What the predictions favor in a nanobody against a DUF2294 domain-containing protein

The target is a DUF2294 domain-containing protein from Actinomycetota, and the binder is a nanobody whose residues are numbered sequentially along the chain.

Target sequence: MAIADGPLDGEALLSAITDAMIGLHERYYHRPPVTAKCQLMGDDLLACVLGSVYTDVEKTLIEIERAPIVQDNRNAFQRAMEGRFISAVETLSGRAVVLFISSHNIGPDLEVELFFFADPP

Starting nanobody sequence: QVQLQESGGGLVQPGGSLRLSCAASGDTSNIAVVGWYRQAPGHQRELVAVKGRRSGPTYTESVKGRFTISRDNARKMVYLQMNSLKPEDTAVYYCNAVSLDLARLKPEKYNYWGQGTQVTVSS

Co-folded model of the target and the binder:
């Protein structure tokens, strides 16, 4: 059923998406990223860069040279969370996401979430 | 269900200051983003400032350095401190809140608006 309120745009949209990305990490990974920035590039690519995302446990595993365990865990968790990330973006923007790409980096500690929209505004 | 009520508007001379307040009531647990918008006669409502729980604040260019949005979650208040006011800032100012329940797989978005408070900047 359609929501009565219309979609957000501009800086209100970007702020809401940024808050949602932080909130989903806090809620389901129990550790919000320290930095977050989202930007709409052109009319059809939303890019979110999240910094300092690893938990203390994950940092310990990286420090003792067990980084592949962290990467496997993050990849699995990201896959499980993909629907929630996409749904939040679709709900806030009112636009369909046709491709989602997620990547994590061990050093520097960054996560990138890319959302490609189906229709231009 | 969220209700928003603004206060603190009024008449002020150029260069003066005002502090707008917005009291939120009802179920505020899923409020993701709060903001202030303004509408001058003959113009569309425009964003002034927006802040998430841990994101922002972000301001429209014309108010950067002069306006500050803040949020007191314990008191369910949103504020807009307006300094160095200009005649161009004259408008009705509206408080806004956006809710999104991140616990749901397919969340729904709701927008809430206050009734507005008049700010007039003139000598």

Structures and binding outcomes alike are computed here; none has been measured.

Compared with the running best, which is the starting design, does K106H/P107S improve predicted binding? Both residues sit in CDR3. K106 only grazes the target's S87, while P107 rests against S87 and its backbone hydrogen-bonds to T91. No, predicted binding declines sharply, and the starting design stays. Neither H106 nor S107 holds a steady contact with the target, and the nearby A103 loses its backbone hydrogen bonds to Y28 and R84. Serine is smaller and more polar than proline, which may leave this patch poorly filled.

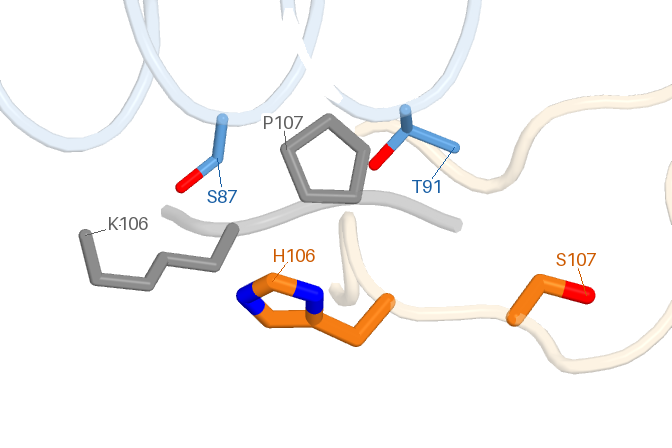
Close-up of K106H/P107S near target residues S87 and T91, with the old side chains gray, the new ones orange and the target's residues blue. These views use one predicted model apiece and draw its polar contacts as dashes; the text follows the consensus of the predictions, so the two can differ.

Does V50N/L102V damage predicted binding? V50, in CDR2, lies against the target's A12 and S15. L102, in CDR3, nestles among A20, G23 and L24. It does, and by a large margin, so the starting design remains the running best. The model settles on no reliable placement for this variant, so there are no new contacts to compare. One plausible reading is that polar asparagine and the shorter valine both weaken greasy packing, but the trial cannot divide the blame.

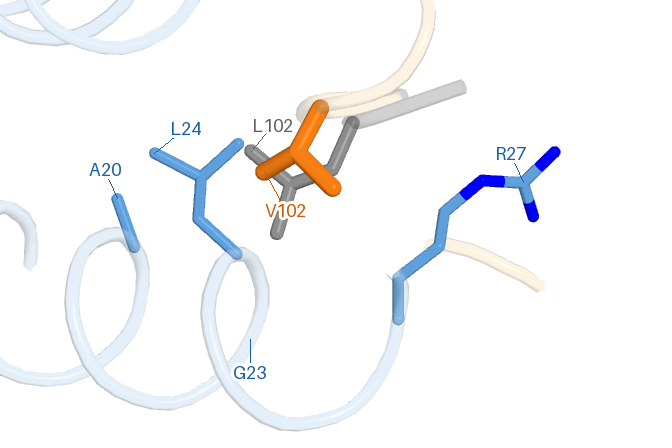
Close-up of L102V with target residues A20, G23, L24 and R27.

Would G52F/N111I be preferred over the running best for engaging the target? G52, in CDR2, makes only light contact with S15 and D19. N111, late in CDR3, sits against D5. No, the running best is predicted to bind better. F52 does reach A12, S15, A16 and D19, and R54 gains a salt bridge with D19. But I111 keeps only a slight touch on D5, V33 loses A16, V50 loses S15, and S55 loses its hydrogen bond to the backbone of S15. The bulky ring may be crowding its neighbors, so that its own contacts come at their expense.

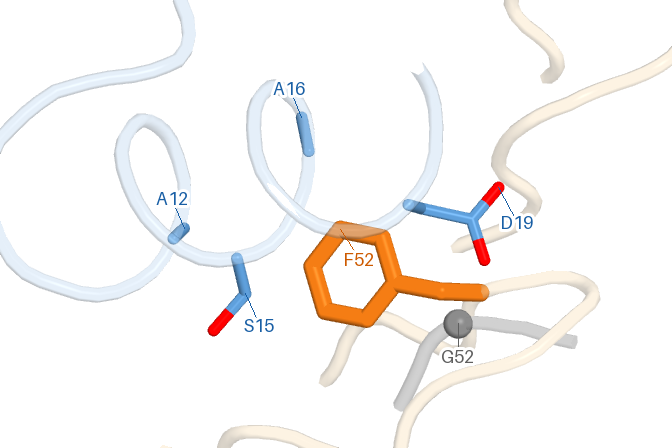
Close-up of G52F with target residues A12, S15, A16 and D19.

Is predicted binding any better with L100F/L105M? Both are CDR3 positions. L100 packs against the target's T91 and L92; L105 lies along R84, and its backbone hydrogen-bonds to S87. No, it is much worse, and the starting design is kept. The variant has no dependable modelled placement, so its contacts cannot explain the drop. Phenylalanine is as greasy as leucine but larger, so a problem of fit is possible.

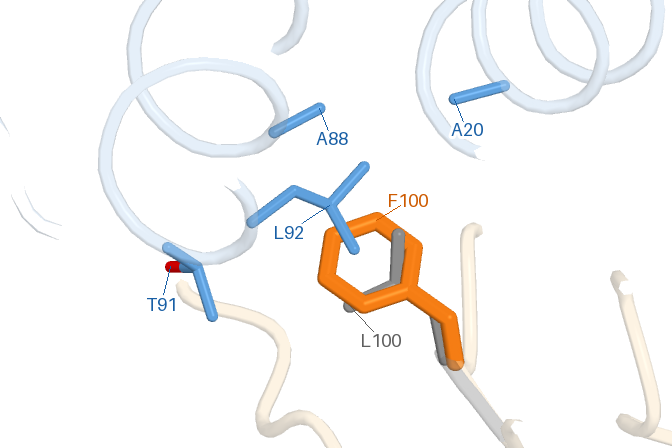
Close-up of L100F with target residues A20, A88, T91 and L92.

Assess whether A103V/R104D damages predicted binding. In CDR3, the backbone of A103 hydrogen-bonds to Y28 and R84, while the side chain of its neighbor R104 makes only slight contact with R84. It doesn't; predicted binding is about the same, and the running best is left unchanged. V103 now packs against R27 but gives up both backbone hydrogen bonds, and D104 finds no lasting partner. In CDR2, R53 also loses its backbone hydrogen bond to D19. Small gains and losses seem to cancel out.

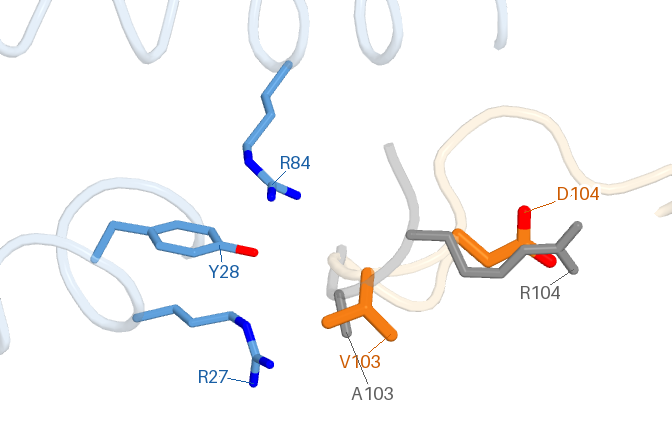
Close-up of A103V/R104D with target residues R27, Y28 and R84.

Would the G52M/K109A variant be the better choice for engaging the target? G52 is the lightly touching CDR2 glycine. K109, in CDR3, uses its side chain to hydrogen-bond to the backbone of G6 and also lies against L8 and L92. No, the running best is predicted to bind far better. With no trustworthy pose, the new contacts are unknown. Alanine is too short to replace lysine's long reach and has no polar group to offer G6, which may be part of the loss.

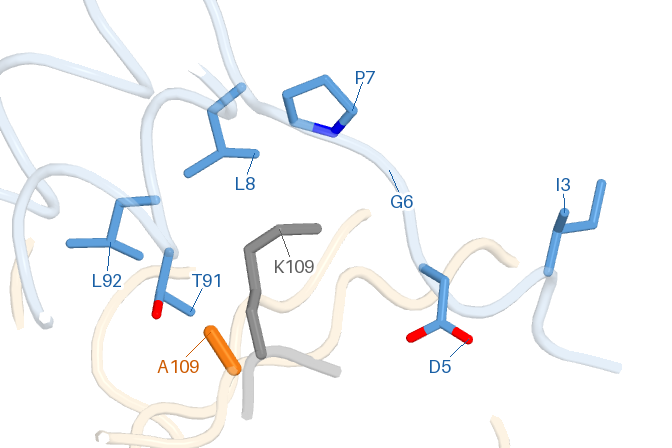
Close-up of K109A with target residues I3, D5, G6, P7, L8, T91 and L92.

Now take G52K/Y110K: does it improve on the running best? G52 again makes only light contact with S15 and D19, and Y110, in CDR3, has no steady contact with the target at all. No, predicted binding falls a long way, and the starting design stays in place. The modelled placement is again unreliable. A lysine near D19 might look attractive on charge alone, yet any such attraction does not rescue the pair. The contacts do not say why.

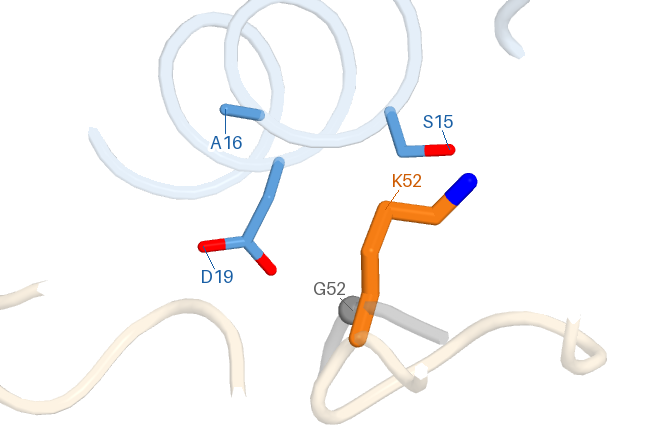
Close-up of G52K with target residues S15, A16 and D19.

Does R54H/N111R harm predicted binding? R54, in CDR2, packs on I22 and P32 and forms a salt bridge with the target's E26. N111 sits against D5. It does; predicted binding suffers, and neither mutation is kept. H54 still meets I22 and now D19, but the salt bridge is gone. R111 gains side-chain hydrogen bonds to the backbone of G6 and P7, and packs on L8. Histidine is shorter than arginine and often uncharged, so losing the pairing with E26 may outweigh what R111 adds.

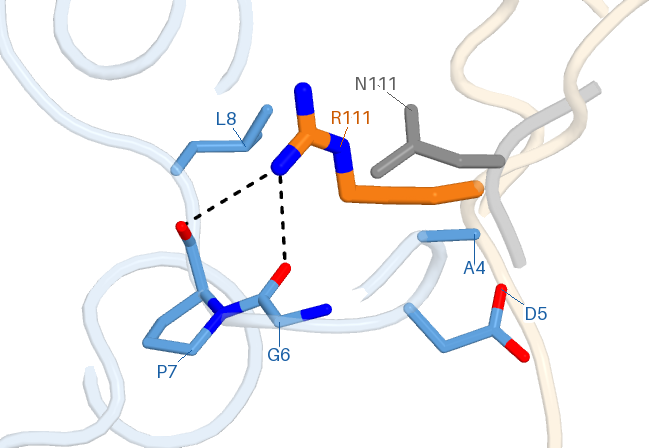
Close-up of N111R with target residues A4, D5, G6, P7 and L8.

Would A32N/L105E be preferred over the running best? A32, in CDR1, makes slight contact with D19. L105 packs on R84, with its backbone hydrogen-bonded to S87. Yes, it is predicted to bind better, and both mutations are carried forward. N32 hydrogen-bonds to D19 and to the backbone of A16, while E105 keeps both of the contacts that L105 had. The polar asparagine suits this polar spot, and a negative glutamate beside positive R84 is also reasonable chemistry. The two were tested together, so neither can claim the gain.

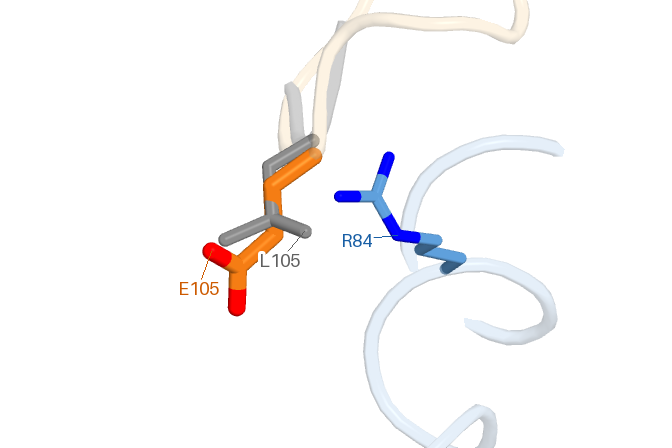
Close-up of L105E with target residue R84.

Starting from that new running best, does V33T/R53S improve predicted binding further? V33, in CDR1, packs on S15 and A16. R53, in CDR2, meets D19 through a backbone hydrogen bond. Yes, predicted binding improves, and both mutations join the running best. T33 and S53 keep exactly the contacts of the residues they replace. The change appears next door: R54 now forms a salt bridge with D19 and packs on G23, although S55 loses its hydrogen bonds to S15. The added charge pairing at R54 may account for the gain.

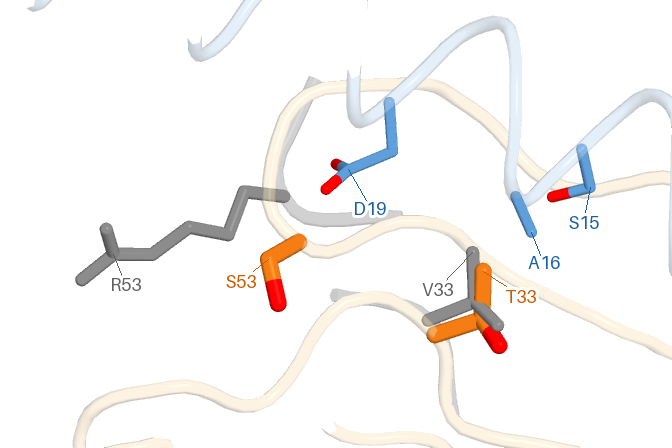
Close-up of V33T/R53S with target residues S15, A16 and D19.

Does G52N/L100K damage predicted binding? G52 still touches S15 and D19 only lightly, and L100 now packs on L92 alone. It does, severely, so the running best stands. No reliable placement emerges. Setting a charged lysine against greasy L92 is a likely cost, though the asparagine at position 52 could contribute as well.

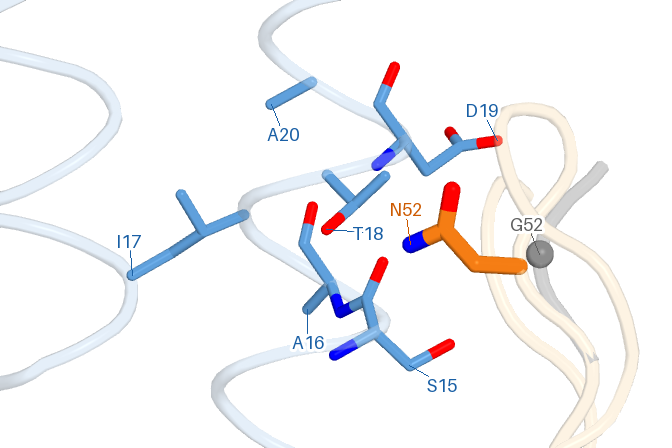
Close-up of G52N, laid onto the earlier design's pose, with target residues S15, A16, I17, T18, D19 and A20.

Between P107I/N111Q and the running best, which should engage the target better? P107 now holds T91 by a backbone hydrogen bond, and N111 pairs backbone to backbone with I3. The variant is predicted to bind better, and it becomes the running best. I107 packs on R84, S87 and A88, with its backbone hydrogen-bonded to S87. The side chain of Q111 hydrogen-bonds to the backbone of G6. Isoleucine's larger greasy surface probably fills this patch more fully, but Q111 may share in the gain.

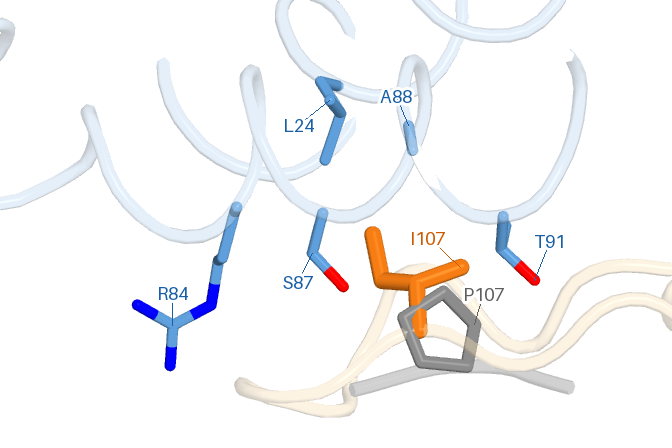
Close-up of P107I with target residues L24, R84, S87, A88 and T91.

Is predicted binding improved by S55N/L102R? S55, in CDR2, brushes S15, T18, D19 and I22. L102 packs on G23 and L24, and its backbone hydrogen-bonds to Y28. No, it declines, and the running best is kept. This happens even though N55 hydrogen-bonds to S15 and R102 forms a salt bridge with D19. R102 keeps L24 but loses G23. Placing a charged side chain where a greasy one packed may cost more than the salt bridge returns.

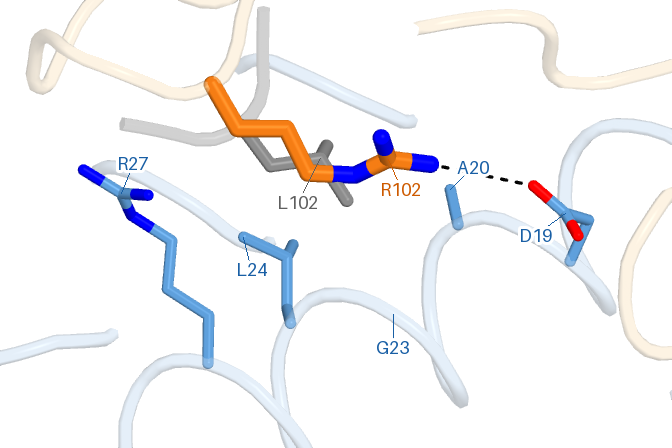
Close-up of L102R with target residues D19, A20, G23, L24 and R27.

Does N32E/I107V hurt predicted binding? N32 hydrogen-bonds to D19 and to the backbone of A16; I107 packs on R84, S87 and A88. It does, badly, and neither mutation is adopted. E32 puts a negative charge close to negative D19, where repulsion is the likely trouble. V107 keeps S87 and A88 and adds a backbone hydrogen bond to T91, but no longer packs on R84. Valine is smaller than isoleucine, so it too may contribute.

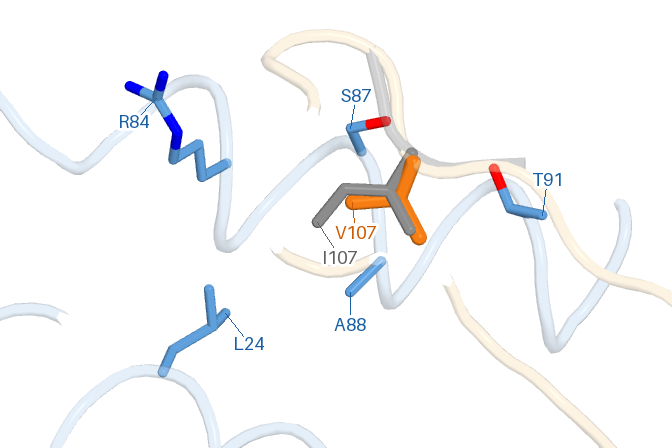
Close-up of I107V with target residues L24, R84, S87, A88 and T91.

Would L100H/I107Y be preferred for engaging the target? L100 packs on L92, and I107 on R84, S87 and A88. No, the running best is predicted to bind much better. H100 meets A88 and L92, and Y107 meets S87, A88 and T91, so the patch is still covered. However, R84 loses its packing with position 107, whose backbone hydrogen bond to S87 also goes, as does that of K109 to T91. Both new side chains are more polar than the old, which may suit this greasy patch less well.

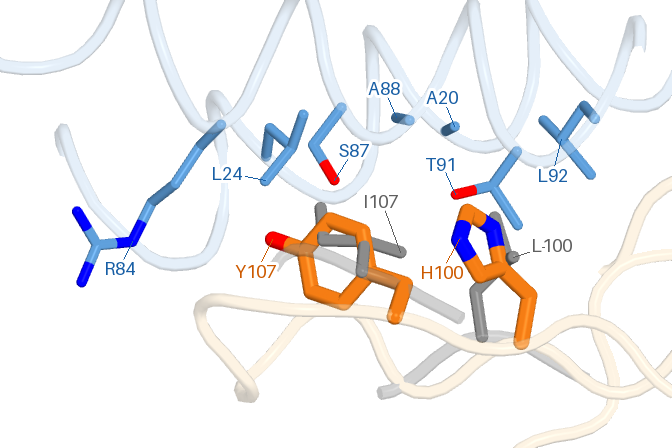
Close-up of L100H/I107Y with target residues A20, L24, R84, S87, A88, T91 and L92.

The overall best is therefore the design carrying A32N, L105E, V33T, R53S, P107I and N111Q, predicted to bind far better than the starting nanobody.

Final nanobody sequence: QVQLQESGGGLVQPGGSLRLSCAASGDTSNINTVGWYRQAPGHQRELVAVKGSRSGPTYTESVKGRFTISRDNARKMVYLQMNSLKPEDTAVYYCNAVSLDLAREKIEKYQYWGQGTQVTVSS

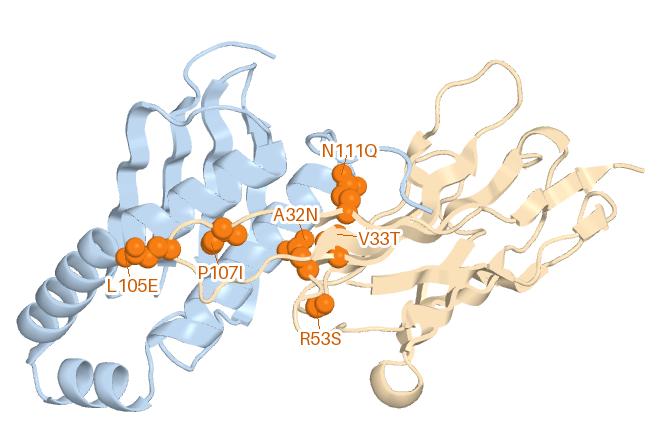
The whole final complex, with the target pale blue, the binder pale orange and the side chains that differ from the start shown as orange spheres.

What does this target want from a binder? Around D19 and E26, the predictions favor polar or positive side chains: asparagine at 32, and arginine at 54, which pairs with both acids in the final model. They disfavor glutamate at 32 and histidine at 54, though each was tested with a partner mutation.

Along the target's L24, R84, S87, A88 and L92, they favor well-fitted greasy side chains. Leucine stays at 100 and 102, since every replacement tried there came in a losing pair. Isoleucine is favored at 107, where the pairs bringing serine, valine or tyrosine all lost. Glutamate at 105, beside R84, belongs to a winning pair.

Near G6 and L8, keeping lysine at 109 and placing glutamine at 111 look sensible; isoleucine and arginine at 111 came in losing pairs. Glycine at 52 is best left alone, as phenylalanine, methionine, lysine and asparagine all appeared in losing variants. Positions 103 and 104 look more tolerant, at least to the one pair tried.

The broader lesson is that a new contact is not automatically a gain: several variants added hydrogen bonds or salt bridges and were still predicted to bind worse. Because mutations were tested in pairs, these preferences are best read as leads, not as proof about single residues.